A tryptophan lying on a strand is the only aromatic residue in this binding site, which is otherwise made of helices and loops. The target is a DUF3658 domain-containing protein from Variovorax, possibly just one domain of it, and the binder is a nanobody. Nothing here has been tested at the bench: the structures and all effects on binding are a model's predictions.

Target sequence: MPRRCKVFGRIWPEADVHPGHASWGFRTMTDNDTFDTELSPAEREQVARLPESDLALIDAALLSQVTGQWRKVARVVGMAMLSMPDHTEDVPDAFFARRVALLVESGRLESQGDLRRMRFSEVRWRSA

Starting nanobody: EVQLVESGGGLVQAGGSLRLSCVASGINFSDSAMAWYRQPPGNERDWVATIVREEELYADSVKGRFTVSRDNAKNTLYLQMNSLEPEDTATYYCWDFHNKIWGQGTLVTVSS

Residues are numbered sequentially along each chain, not by an antibody scheme. The target's tryptophan is Trp125, with Leu63 and Arg108 nearby, and the nanobody meets this patch with Val52, Arg53 and Glu55 of CDR2. A target helix running through Ala56, Ala60, Ala61 and Ser64 crosses the middle of the interface, touched by all three CDRs and by framework Trp47. The target's Pro85 lies against the nanobody's Tyr37, Trp95 and Trp102.

Each round alters the parent sequence, meaning the best design so far, and is judged against it. Changes always refer to the nanobody.

We begin with T50V and V52I, both in CDR2. The pair is predicted to impair binding severely. In the parent, Thr50 rests on the target's Ala60, while Val52 touches Leu63 and Trp125. The variant cannot be placed reliably on the target, so there are no new contacts to read. Losing a hydroxyl and adding a carbon look like mild alterations, which suggests that at least one of these positions is exacting.

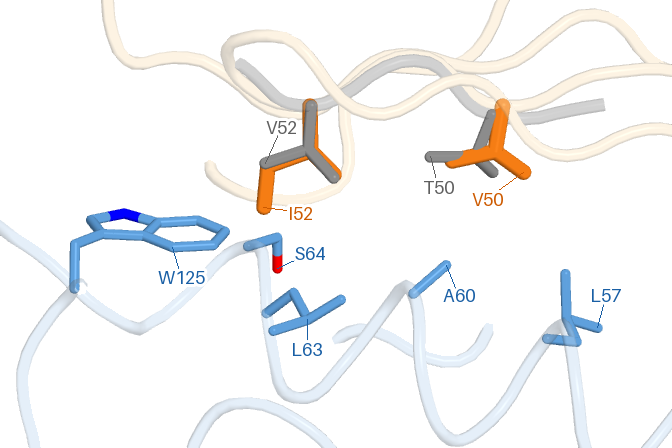
T50V and V52I near the target's Ala60, Leu63 and Trp125, with old side chains in gray, new ones in orange and target residues in blue. Dashes in these pictures mark polar contacts in a single prediction; the discussion ignores those that don't recur across predictions.

Round two combines V52A with R53K, and computed binding goes down sharply. Val52 and Arg53 normally share the target's Trp125. Alanine offers less hydrophobic surface than valine, and lysine keeps arginine's charge without its flat guanidinium group, so either could weaken the fit to an indole ring. With no dependable model of this complex, we cannot say which matters more.

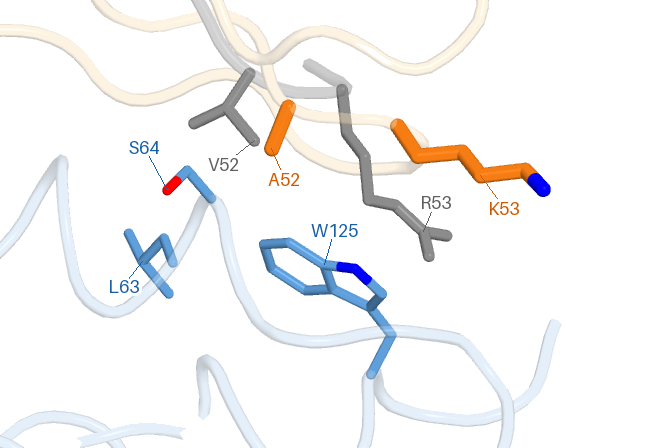
V52A and R53K beside the target's Leu63, Ser64 and Trp125.

Next come T50K and E55Q, which together are predicted to be very harmful. The first puts a long, charged side chain where threonine meets the target's Ala60. The second removes the charge behind Glu55's salt bridge to the target's Arg108. Again the binding arrangement is uncertain. It is tempting to blame the salt bridge, but a double change cannot establish that.

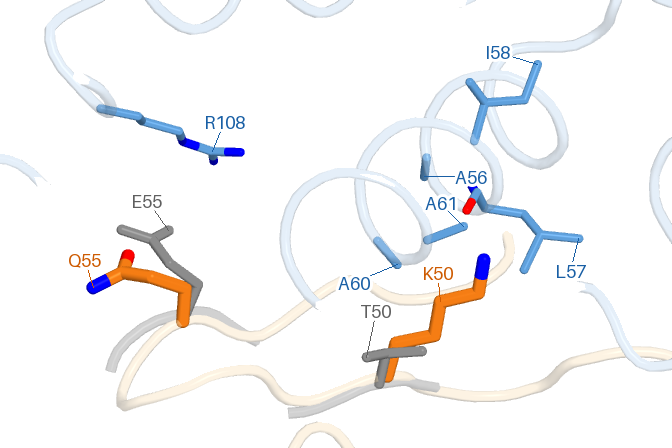
T50K and E55Q, overlaid on the parent's pose, with the target's Ala60, Ala61 and Arg108.

In round four, L57Y in CDR2 accompanies K100R in CDR3. This combination is predicted to stabilize the complex. Leu57 meets the target's Ala60, whereas tyrosine also reaches Leu63 and forms a hydrogen bond with Arg108. Lys100 only grazes the target's Leu82 and Ser83, but arginine settles against them, and the nanobody's Trp95 gains a hydrogen bond to the Ser83 backbone. Both new side chains seem to cover surface that was poorly used, though their contributions cannot be separated. Both enter the parent sequence.

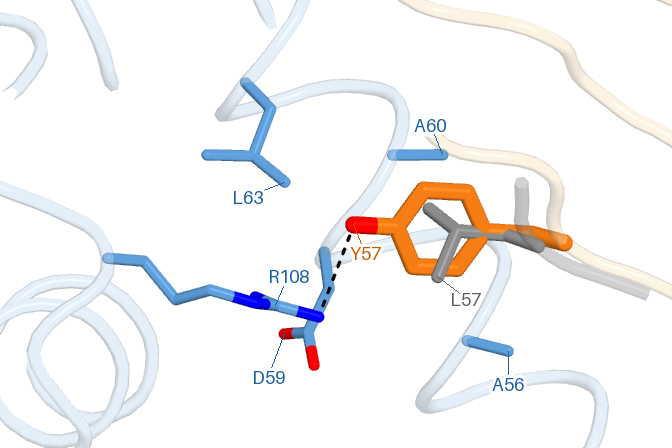
L57Y with the target's Ala56, Asp59, Ala60, Leu63 and Arg108.

Round five makes R100S alone, and the change is predicted to be deleterious. Where arginine lies along the target's Leu82 and Ser83, serine makes no lasting contact. The likely reason is reach: arginine's long aliphatic stem can provide nonpolar surface to a leucine some distance away. Arg100 stays.

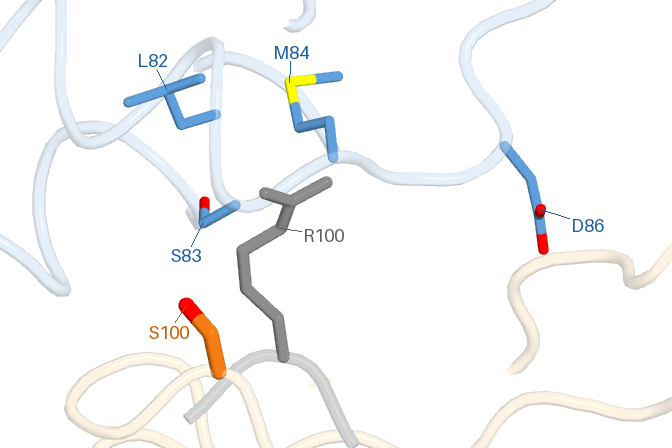
R100S and the target's Leu82, Ser83, Met84 and Asp86.

With F97S in CDR3, computed binding falls steeply. The parent's Phe97 spans the target's Ala61, Ser64 and Ser83, linking the central helix to a second one. Serine merely brushes Ser64 and Ser83. The nanobody's Trp95 also loses its hydrogen bond to Ser83, and Arg100 loses touch with that same residue. The ring appears both to fill space over small target side chains and to hold its neighbours in position.

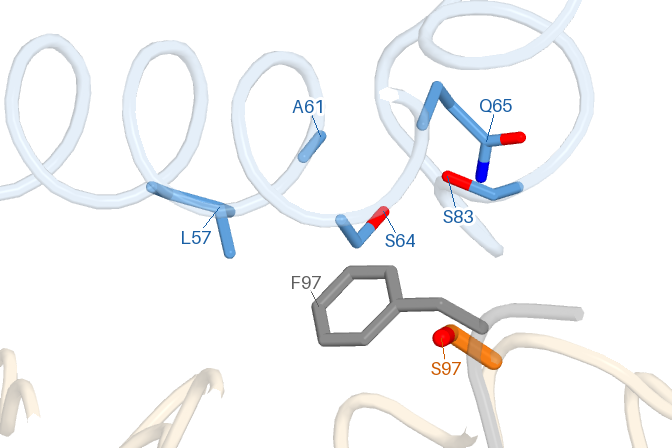
F97S among the target's Ala61, Ser64, Gln65 and Ser83.

At the same position, F97Y is predicted to improve binding. Tyrosine touches the same target residues as phenylalanine, Ala61, Ser64 and Ser83, so the contacts do not explain the gain. A hydroxyl may suit the polar surroundings, but no new hydrogen bond is evident. Tyr97 is carried forward.

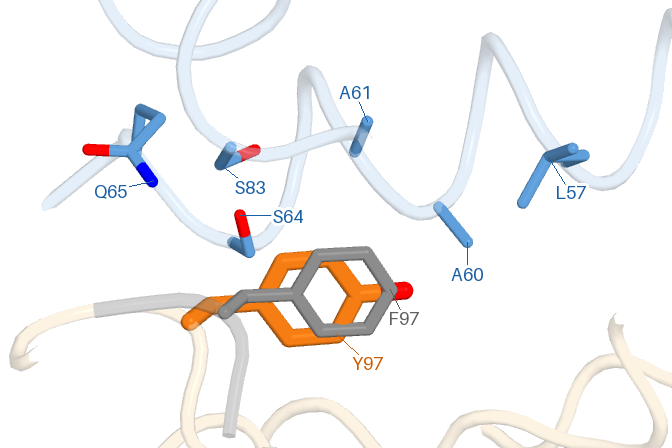
F97Y among the target's Ala61, Ser64, Gln65 and Ser83.

Round eight pairs A33F in CDR1 with A59K in CDR2, and the result is predicted to be strongly destabilizing. Ala33 sits against the target's Ser64, and phenylalanine extends to Leu63 and Trp125 as well, while the nanobody's Val52 picks up Ala60. Position 59 only skims the target's Ser53, as either alanine or lysine. Notice that added contact need not help. The ring may crowd a patch that Val52 already occupies, although the lysine cannot be cleared of blame.

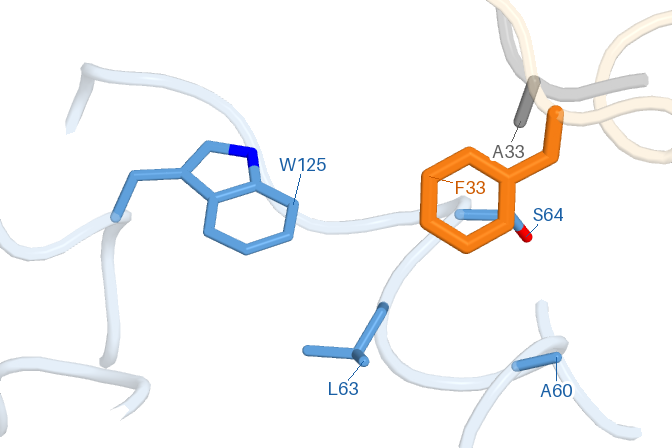
A33F with the target's Ala60, Leu63, Ser64 and Trp125.

T50Y and V52Y then place two aromatic rings in CDR2. Computed binding drops a long way, and no trustworthy complex emerges. Compact threonine and valine fit close against the target's Ala60, Leu63 and Trp125, so there may simply be no room for tyrosines. The parent sequence is unchanged.

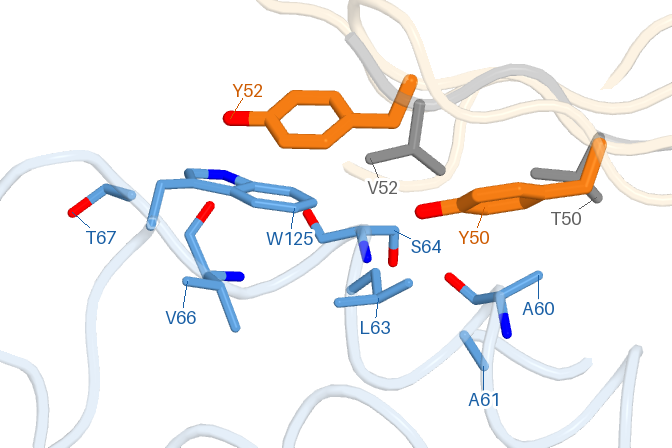
T50Y and V52Y, overlaid on the parent's pose, with the target's Ala60, Leu63, Ser64 and Trp125.

Round ten introduces E55V, which is predicted to be beneficial. Glutamate's salt bridge to the target's Arg108 disappears, but valine still touches that arginine and adds Leu63 and Trp125. The nanobody's Tyr57 gives up its hydrogen bond to Arg108 and gains contact with Asp59. A plausible reading is that polar interactions at an exposed edge, where water competes for them, are worth less than covering a hydrophobic patch. This also makes the lost salt bridge a doubtful explanation for round three. Val55 joins the parent sequence.

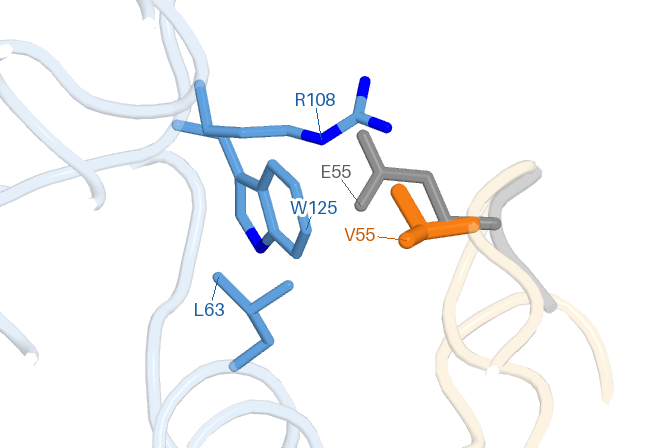
E55V beside the target's Leu63, Arg108 and Trp125.

Further along CDR2, Y58D is predicted to be neutral. Tyr58 hardly reaches the target's Ala56, and aspartate has no persistent contact at all. The nanobody's Asp60 loses its hydrogen bond to the backbone of the target's Ser53, but also escapes the like charge of Glu52, and these effects may offset each other. With nothing gained, the parent keeps Tyr58.

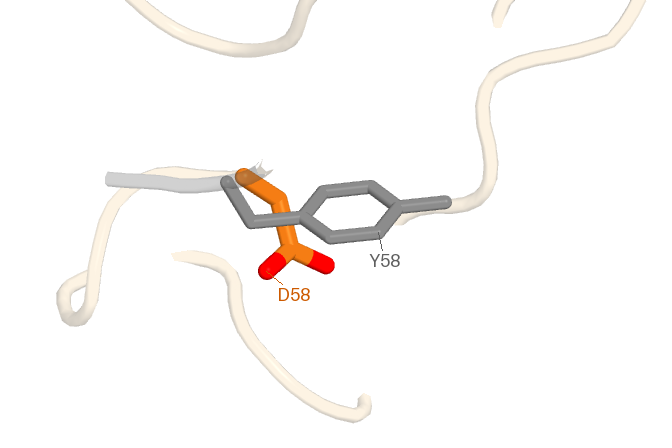
Y58D, with no target residue close enough to be drawn.

Round twelve tries Y57R, and computed binding goes down. Tyrosine lies across the target's Ala56, Asp59, Ala60 and Leu63, of which arginine retains only Ala60. One might expect a salt bridge with Asp59, but none appears. A flexible, charged chain seems a poor substitute for a ring on this face of the helix.

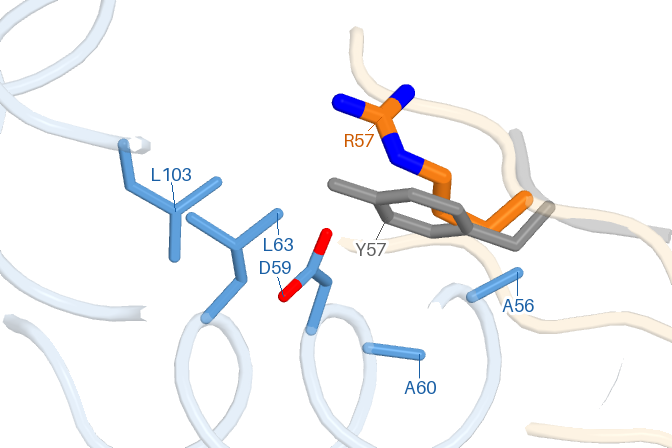
Y57R with the target's Ala56, Asp59, Ala60 and Leu63.

Back in CDR3, R100N is predicted to be harmful. Asparagine fails to maintain arginine's contact with the target's Leu82, and the whole nanobody shifts. Its Ala33 leaves Ser64 and its Tyr37 leaves Pro85, while Trp47 trades the target's Leu57 for Glu52 and Ser53, and Val52 meets Ala60. As with serine, a shorter polar side chain seems unable to secure this edge.

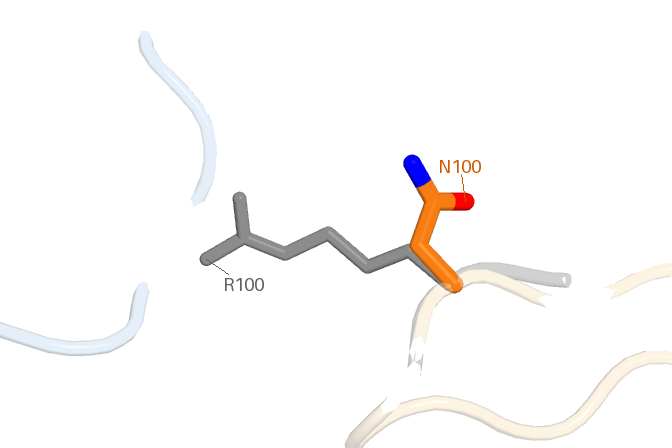
R100N, with the old binder overlaid on the new pose and no target residue near enough to show.

Round fourteen combines T50D and Y97F, a pair predicted to destabilize the complex greatly. The model gives no firm placement in which to check the former contacts, Thr50 with the target's Ala60 and Tyr97 with Ala61, Ser64 and Ser83. Phenylalanine supported a well-defined complex in earlier parents, so suspicion falls mainly on aspartate, whose charge would be costly to bury against alanine. That remains an inference.

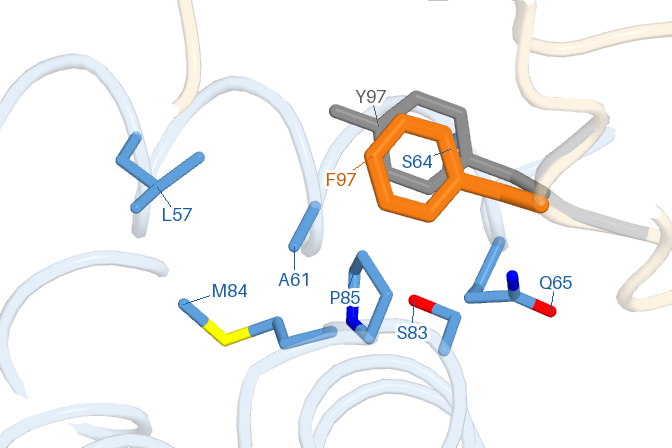
Y97F, overlaid on the parent's pose, with the target's Ala61, Ser64, Ser83 and Pro85.

The single change R53W is predicted to impair binding substantially. Tryptophan touches the target's Trp125, as arginine does, but the pose moves. The nanobody's Val52 and Val55 both lose Trp125, and Val55 loses Leu63 too; new contacts of Trp47 with Ser53 and Val52 with Ala60 apparently do not compensate. The bulky ring seems to keep its own contact at its neighbours' expense.

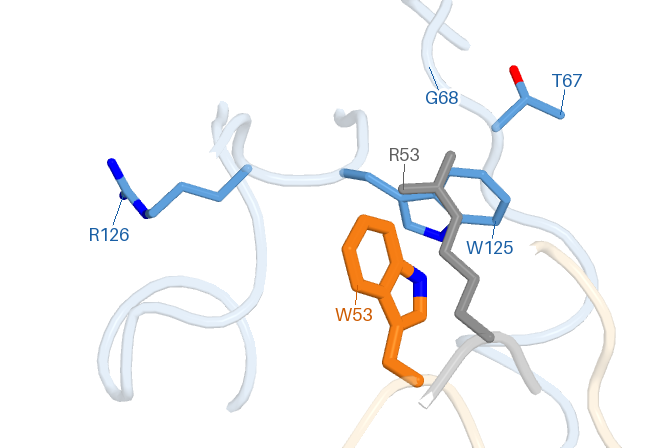
R53W near the target's Thr67, Gly68, Trp125 and Arg126.

In round sixteen, Y57H is predicted to be harmless, though no improvement. Histidine keeps the target's Ala56 and Ala60 but gives up Asp59 and Leu63, and the nanobody's Val55 also slips off Leu63. Compare arginine at this position: a flat ring over the two alanines may be what matters most. Tyr57 remains in the parent sequence.

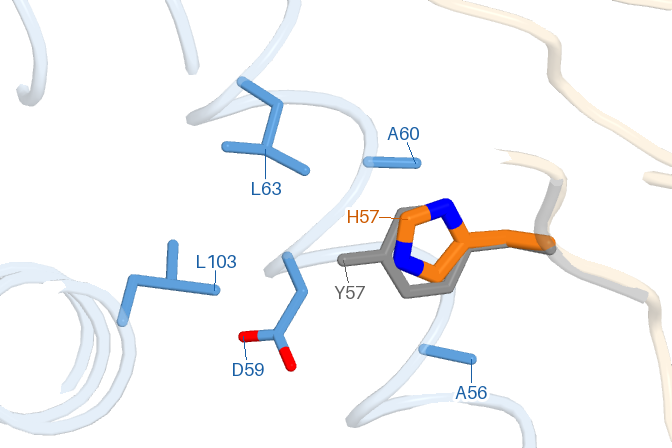
Y57H with the target's Ala56, Asp59, Ala60 and Leu63.

Computed binding goes down with R53L. Leucine adds the target's Leu63 and Arg108 to the existing contact with Trp125, yet Val52 and Val55 again lose that tryptophan. Elsewhere, the nanobody's Trp47 gains Ser53 and its Asp60 moves away from Glu52. Both hydrophobic replacements for Arg53 thus disturb the valines, suggesting that arginine is valuable because it shares Trp125 without displacing them.

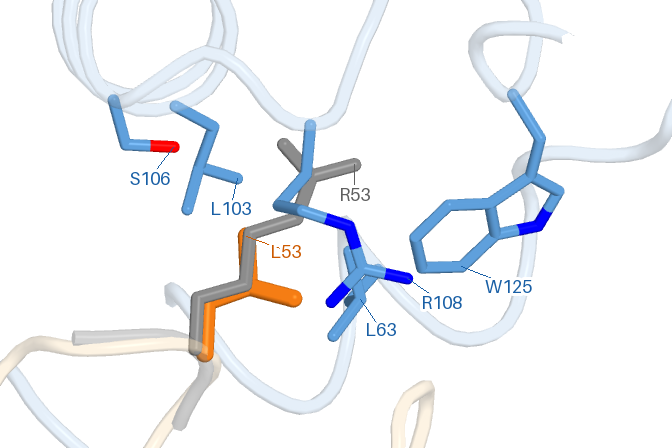
R53L, with the old binder overlaid on the new pose, near the target's Leu63, Arg108 and Trp125.

Round eighteen brings together Y57K and Y97F, and is predicted to be highly deleterious. Lys57 abandons tyrosine's contacts along the helix and sits near the like charge of the target's Arg108. Phe97 keeps Ala61 but exchanges Ser64 and Ser83 for the target's Leu57 and Ala60. Among other rearrangements, the nanobody's Tyr37 leaves Pro85, and Val55 leaves Leu63 and Trp125. Charge repulsion and the missing hydroxyl may both contribute.

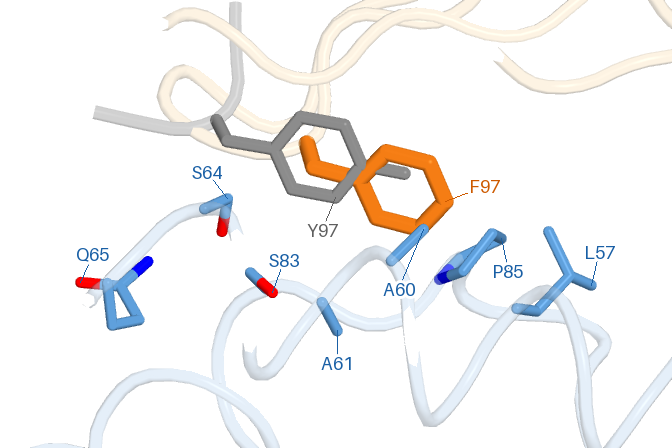
Y97F with the target's Leu57, Ala60, Ala61, Ser64 and Ser83.

The best design overall is the parent sequence established in round ten, carrying E55V, L57Y, F97Y and K100R. It is predicted to bind far better than the starting nanobody, and its interface is modelled with confidence.

Final nanobody: EVQLVESGGGLVQAGGSLRLSCVASGINFSDSAMAWYRQPPGNERDWVATIVREVEYYADSVKGRFTVSRDNAKNTLYLQMNSLEPEDTATYYCWDYHNRIWGQGTLVTVSS

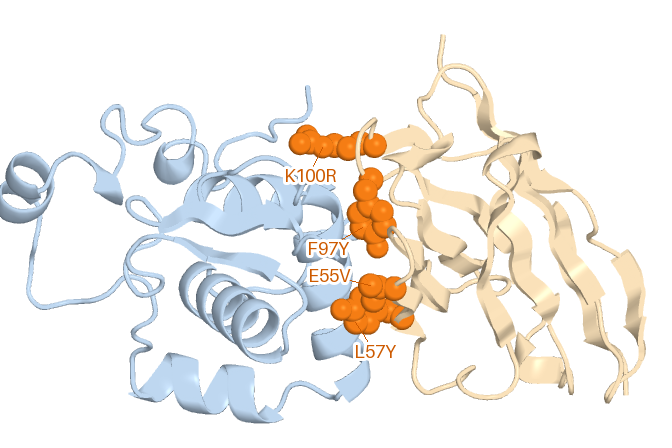
The whole final complex, with the target in pale blue, the nanobody in pale orange and side chains that differ from the start as orange spheres.

What, then, does this target want? Around its Leu63 and Trp125, the predictions favor compact hydrophobic residues, the binder's Val52 and Val55, with Arg53 alongside. Valine at 55 is preferred even to a salt bridge with Arg108. Over the small side chains of the central helix they favor rings: tyrosine or histidine at binder position 57, and tyrosine ahead of phenylalanine at 97. At 100 they favor arginine, long enough to reach the target's Leu82. The binder's Tyr37, Trp95 and Trp102 around Pro85, and Trp47 on the helix, remain in the final interface but were never varied.

The predictions argue against positive charge at binder position 57, tryptophan or leucine at 53, serine at 97 and short polar residues at 100. Ala33, Thr50 and Val52 are best left as they are, with the caution that they were only ever changed in pairs. Above all, the models favor a new contact when it leaves the neighbouring side chains seated on the target.